Researcher: The target is the tellurite resistance protein TerB from Hungatella, possibly just one domain of it: MAVKDDYVMRMIKDMARVLARLILGKDDINYVLPEDEEFTVIDNLYKKLITMADAGQINEAENILLDELEDRSSEYFEMAASFYLHLNEYDDEFLDSHQYSREEINEGIEHLGKEFGVDLGGAEKWI

The starting design is a 65-residue minibinder: NEELEMLRRILAFLQRSKRKTRWSLRFMPPGYVEELEALRSEIRVLDELIEEVEEMIEEVEEELQ

Co-folded model of the target and the binder:
Amino acid sequence: MAVKDDYVMRMIKDMARVLARLILGKDDINYVLPEDEEFTVIDNLYKKLITMADAGQINEAENILLDELEDRSSEYFEMAASFYLHLNEYDDEFLDSHQYSREEINEGIEHLGKEFGVDLGGAEKWI
Amino acid sequence: NEELEMLRRILAFLQRSKRKTRWSLRFMPPGYVEELEALRSEIRVLDELIEEVEEMIEEVEEELQ
């Protein structure tokens, strides 16, 4: 747990915010599961993925997310970005113990942006 | 259980490898036909290995019941 890691956590949040503005026209990622409404297909996918990631199946969850990327709707983008922000809330020990890393979150959100036509250039550009 | 832990680490490695290969395939410039086919073949192999490891995990989990 180094100060450098806290910087990368903040950078990932900033990348998500820039993508929200450029792709969605919104100030921030605001995806949440509904409480009193029926789940959509996207809601069911999100719930499945965060449940898997919380249990340590981070790589598998991300691959399932990516397999569904053929649906390039704005709703899918916002859910996917929220997934990476969820991963960004884990500490480095949890990520490392499950064969994952904070750098891979950065790679994931960079590639998500590229899928929707925005190339942010990754973490090095933001340091 | 040591066997189950080892299999889950192998699965995570295979899933990570698949993701990296998928990114390479997805963002490869057009015109690299041989390289694209090699990446597709690698994904097919990784999918087969992932399925095998998932079956092994299920077998071990059944034995622990």

How does it sit on the target?

Modeller: It has no reliably predicted position there. Every structure and binding effect we discuss is computed, and none is measured.

Researcher: Take A to G at binder position 12. Is that variant a stronger binder than the starting design, or a weaker one?

Modeller: A stronger one, by prediction. The binder now settles into place, with G12, in its first helix, grazing the target's N59 and Q99. Losing the methyl group may let the helix approach more closely. This variant becomes the reference, the best design so far, on which further replacements are made.

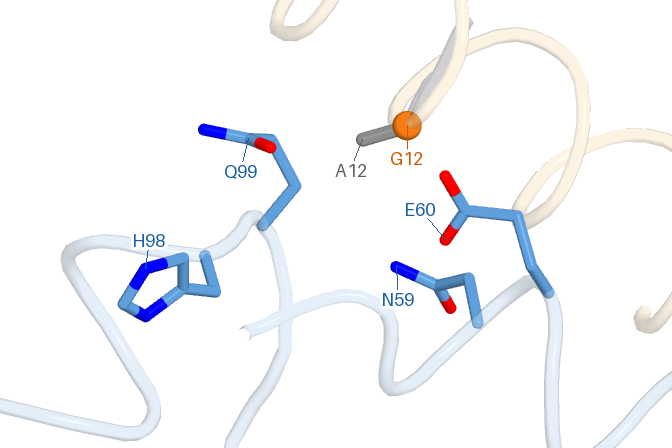
A to G at position 12 near target N59, E60, H98 and Q99, with the old side chain gray, the new one orange and target residues blue. Only one of the repeated predictions is pictured each time, with dashes for its possible hydrogen bonds; the description keeps to bonds found in a majority of the models.

Researcher: Rate R to S at position 16 as positive, negative or null for affinity.

Modeller: Strongly negative, in the prediction. R16, on the first helix, rests against target N59 and Q99, hydrogen bonds to the Q99 backbone and forms a salt bridge with E104. Serine has neither the reach nor the charge for that, and the binder has no clear placement.

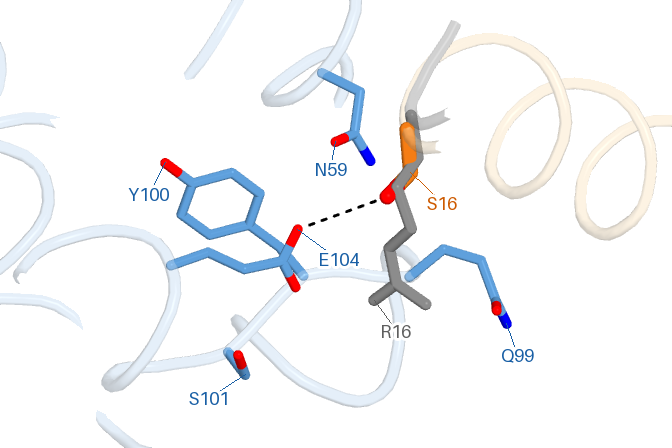
R to S at position 16, with target Q99, Y100 and E104.

Researcher: What's the verdict on R to N at position 22?

Modeller: Unfavourable, with weaker predicted binding. Further along that helix, R22 hydrogen bonds to the target's N63 backbone, lies against L66 and pairs with D67. The short, neutral asparagine only brushes them. Binder R19 shifts its contacts, gaining some and losing one, but that apparently doesn't compensate.

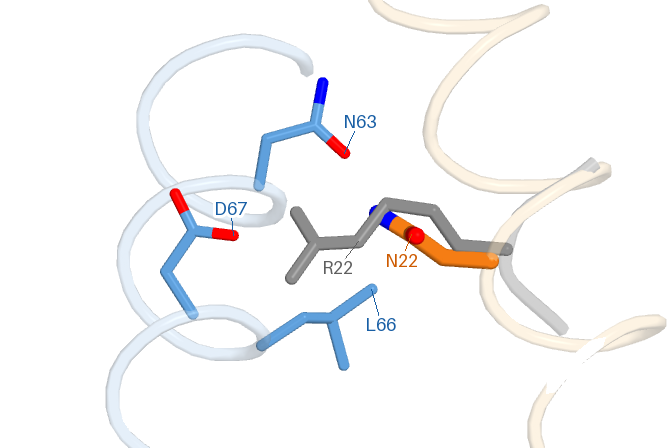
R to N at position 22, with target N63, L66 and D67.

Researcher: Judge R to H at position 16. Does binding drop?

Modeller: Yes, predicted binding drops sharply, and no dependable pose remains. Histidine is shorter than arginine and mostly uncharged, so it probably cannot span the target's Q99 backbone and E104.

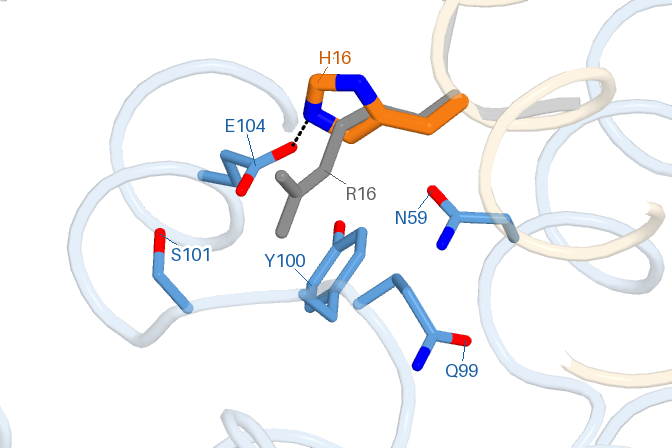
R to H at position 16, with target Q99, Y100 and E104.

Researcher: Does R to F at position 16, with R to N at position 19, strengthen the binder's hold?

Modeller: No, modelled binding gets much weaker, with no settled placement. Binder R19 hydrogen bonds to target N59, leans on Y100 and forms salt bridges with E62 and E104. Both new residues remove positive charge facing acidic side chains, though I can't divide the loss between them.

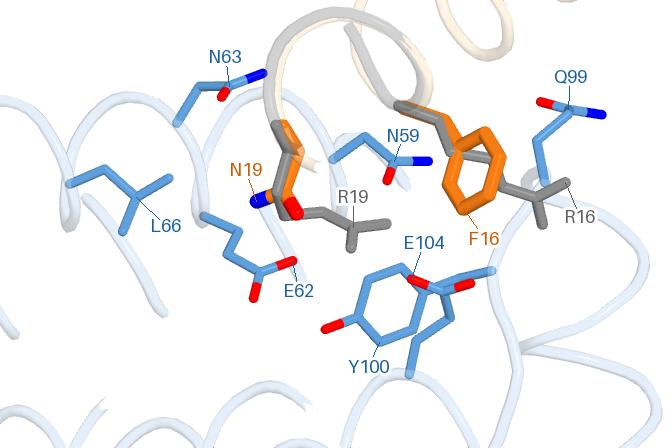
R to F at position 16 and R to N at position 19, with target N59, E62, Y100 and E104.

Researcher: With R to V at position 26 and E to A at position 63, is the binder stronger or weaker?

Modeller: Much weaker, as computed, and its position becomes uncertain. R26, on the first helix, lies against target L69 and pairs with E115, despite the like charge of R72 nearby. Valine cannot make that salt bridge. The binder's E63, on the second helix, has no lasting target contact, so position 26 is the likelier cause.

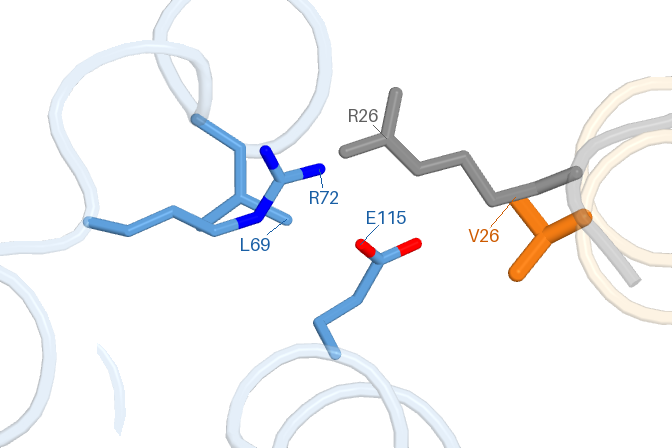
R to V at position 26, with target L69, R72 and E115.

Researcher: How would you rate K to R at position 18 with R to F at position 26?

Modeller: Strongly negative for predicted affinity, without a trustworthy pose. Binder K18 only skims target N63, and arginine keeps its charge. Phenylalanine offers bulk but no charge for target E115, which I suspect matters more, although neither replacement is isolated.

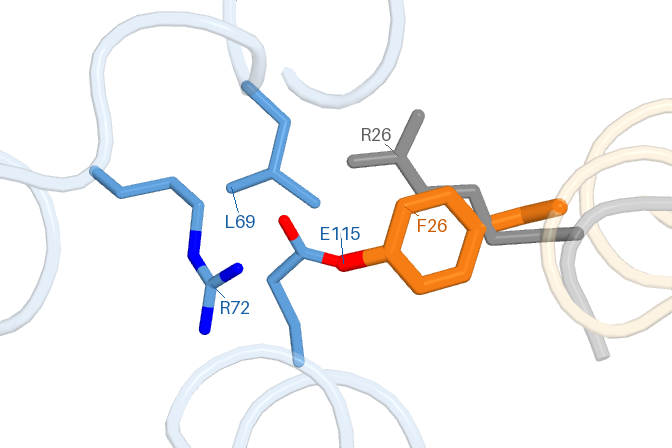
R to F at position 26, with target L69, R72 and E115.

Researcher: And the verdict on R to Y at position 9?

Modeller: Neutral. Predicted binding is about unchanged. Both side chains rest on target Q99, so this early turn of the helix seems not to need a charge. Binder K20 loses a salt bridge with target E107 at no evident net cost. The reference keeps R9.

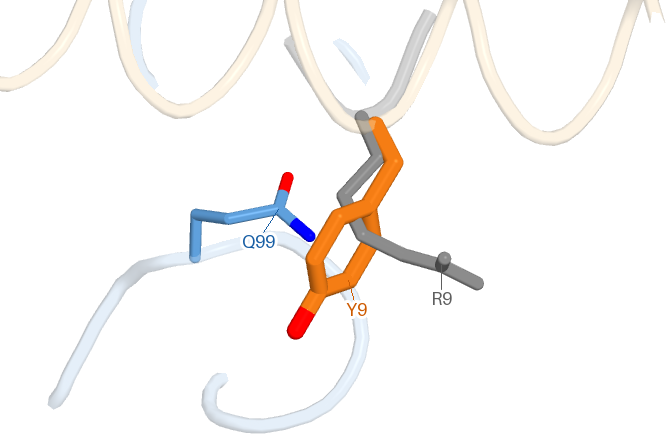
R to Y at position 9, with target Q99.

Researcher: Does binding drop with R to L at position 16 and F to R at position 27?

Modeller: Yes, steeply, in the model, and the binder finds no definite position. Leucine cannot supply R16's hydrogen bond or salt bridge. F27, on the first helix, lies against target H111, K114 and E115, and arginine there might be repelled by K114. Either replacement could contribute.

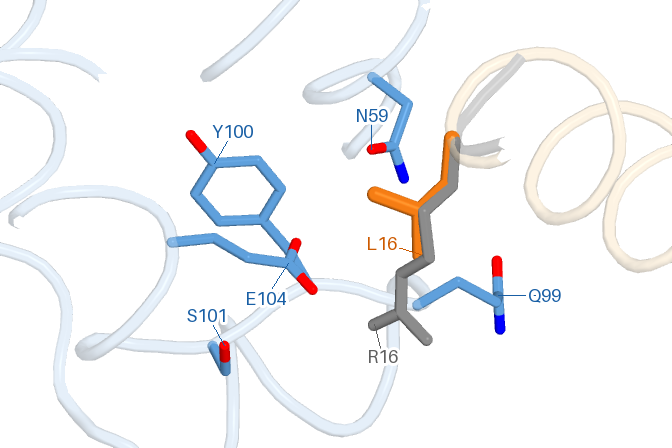
R to L at position 16, laid onto the earlier design's pose, with target Q99, Y100 and E104.

Researcher: Does R to K at both positions 16 and 26 tighten the hold?

Modeller: No, predicted binding gets weaker, though the binder stays docked. K16 keeps the links to the target's Q99 backbone and E104, and K26 still pairs with E115. However, position 16 loses its packing on N59 and Q99, position 26 leaves L69, and binder R19 leaves Y100. Charge seems to preserve the pose, while arginine's broad, flat tip may add packing. The reference still carries only G12 as a change.

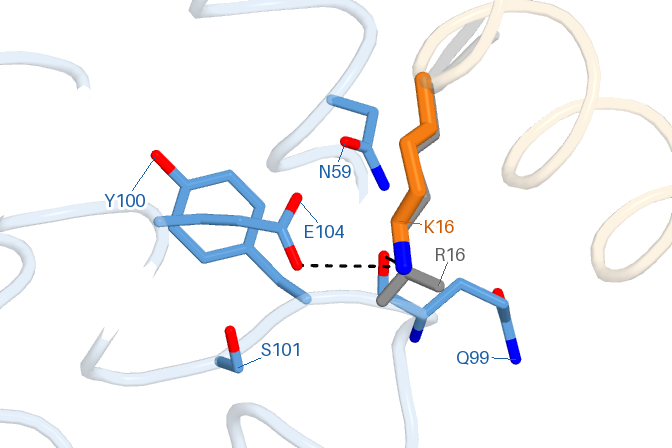
R to K at position 16, with target N59, Q99 and E104.

Researcher: Which describes F to L at position 27 with L to R at position 36, stronger or weaker?

Modeller: Much stronger, by prediction. The smaller L27 stays against target H111 and K114 but leaves E115. Binder W23 gains a hydrogen bond to target E62, and the R19 backbone gains one to N63, although K20 loses E107. Perhaps leucine lets the helix seat better. Position 36, on the second helix, makes no persistent target contact either way, but an indirect effect is possible. Both replacements enter the reference.

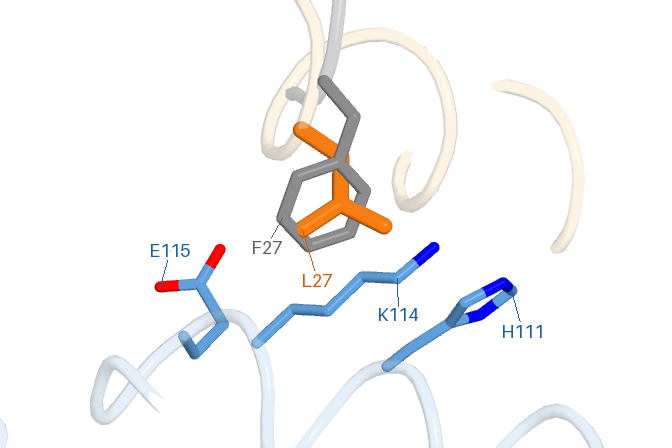
F to L at position 27, with target H111, K114 and E115.

Researcher: Rate R to Y at position 8 with F to E at position 13.

Modeller: Positive for predicted affinity. Both sit early in the first helix. Y8 lightly touches target Q99, where R8 had no regular contact, and E13 rests on Q99 as F13 did. Binder R16 adds a hydrogen bond to the target's Y100 backbone, while K20 loses packing on E104. The new bond may help, but the contacts don't show which replacement is responsible. Both are carried forward.

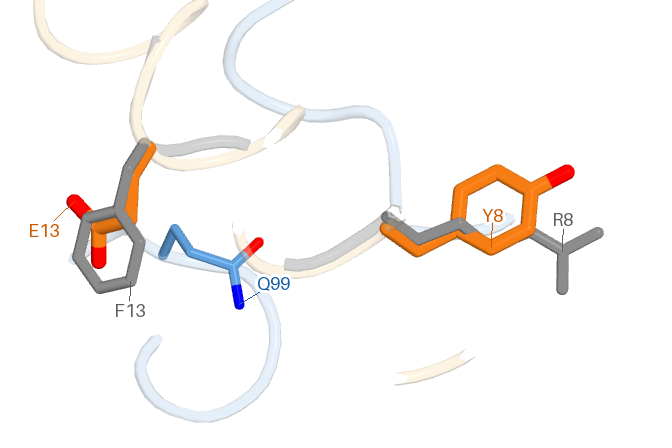
R to Y at position 8 and F to E at position 13, with target Q99.

Researcher: What's the verdict on G to A at position 12 with K to H at position 18?

Modeller: Very unfavourable, with far weaker computed binding. A12 presses on target Q99, and H18 only grazes N63, which K18 now rests against. Binder R19 gains hydrogen bonds, but E13 leaves Q99, Q15 loses a hydrogen bond to N63, and R16 leaves N59. That fits the methyl group nudging the helix aside, though histidine may share the blame.

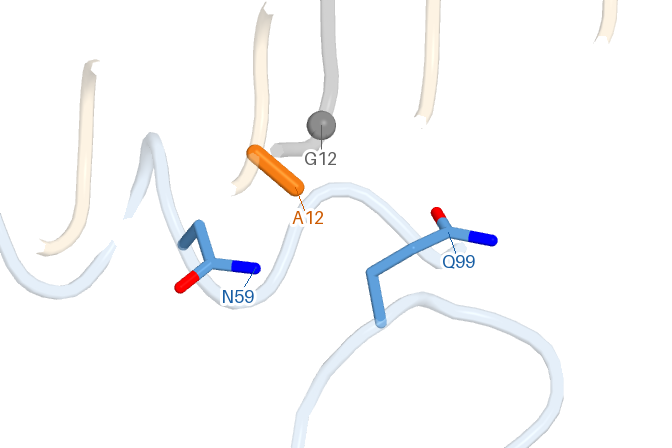
G to A at position 12, with target N59 and Q99.

Researcher: Judge Q to W at position 15 with R to I at position 26. Does binding fall?

Modeller: Yes, it is expected to fall a long way. Q15, mid-way along the first helix, sits against target N59 and E60 and hydrogen bonds to N63 through both side chain and backbone. Tryptophan keeps the packing without those bonds. I26 touches target L66 and E70 but gives up the salt bridges R26 now makes with E70 and E115. Binder R16 also loses its grip on N59 and the Q99 backbone.

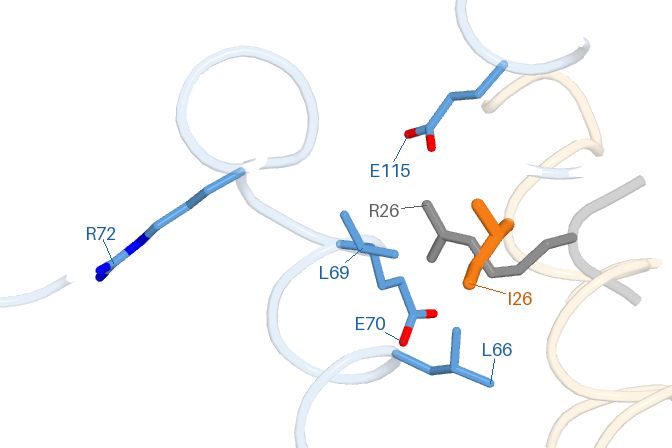
R to I at position 26, with target L66, L69, E70 and E115.

Researcher: Does R to T at position 16 with K to H at position 20 strengthen binding?

Modeller: No, predicted binding weakens greatly, and the pose is unresolved. Binder R16 and K20 both pair with target E104 from successive helical turns. Threonine and histidine probably keep neither salt bridge, and threonine is likely too short to reach the backbone of the target's Q99 and Y100 loop.

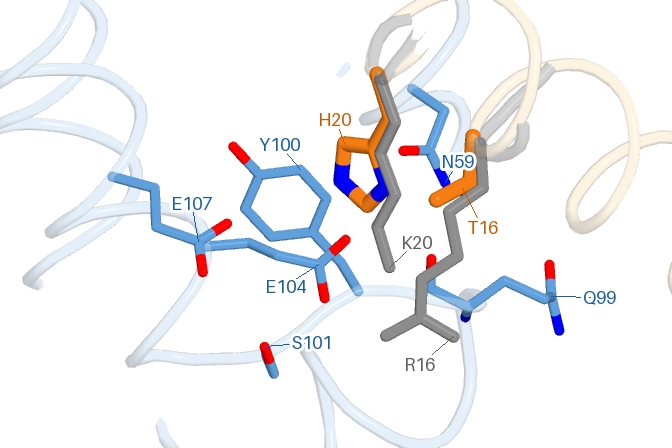
R to T at position 16 and K to H at position 20, laid onto the earlier design's pose, with target Q99, Y100, E104 and E107.

Researcher: Is Q to W at position 15 with E to A at position 63 stronger or weaker?

Modeller: Far weaker, as modelled. Binder position 63 stays clear of the interface. W15 again lacks the hydrogen bonds to target N63, and binder E13 and R16 lose the same contacts as before, despite K18 gaining a bond to N63. With R26 intact this time, the repeated pattern suggests that the bulky ring disturbs its neighbours.

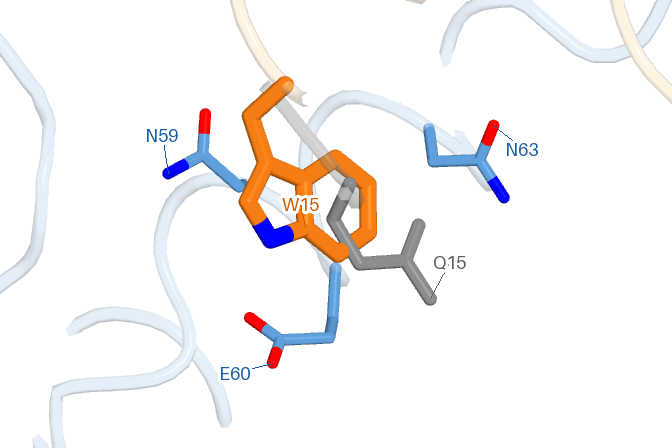
Q to W at position 15, with target N59, E60 and N63.

Researcher: Which design is best overall?

Modeller: The one with Y8, G12, E13, L27 and R36. It has a confidently modelled interface and is predicted to bind far better than the start: NEELEMLYRILGELQRSKRKTRWSLRLMPPGYVEEREALRSEIRVLDELIEEVEEMIEEVEEELQ

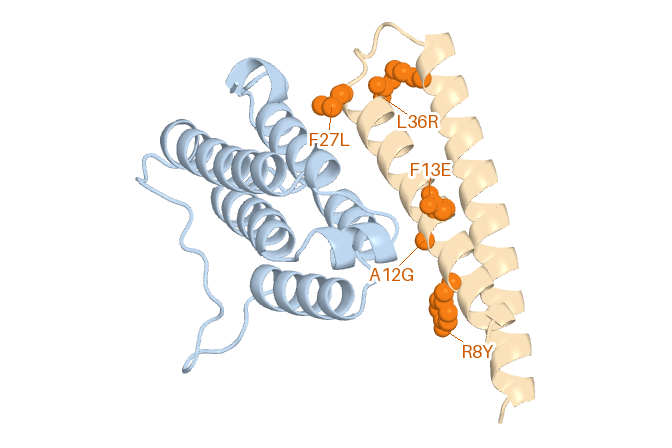
The whole final complex, with the target pale blue, the binder pale orange and side chains that differ from the start as orange spheres.

Researcher: So what does this target want from a binder?

Modeller: The predictions favor a helix presenting long, positive side chains to an acidic surface. Binder R16 links the target's Q99 and Y100 loop to E104, R19 reaches E62 and E104, K20 joins E104, R22 meets D67, and R26 pairs with E70 and E115. Among these, Q15 hydrogen bonds to target N63, while W23 bonds to E62 and covers L66, L69 and H111. Glycine is favored at position 12, and leucine at position 27 belongs to the best combination, while position 9 accepts either arginine or tyrosine.

The predictions argue against neutral replacements at positions 16, 22 and 26, tryptophan at 15, and lysine at both 16 and 26. Much of that evidence comes from paired replacements, so the clearest individual preferences are G12, R16 and R22.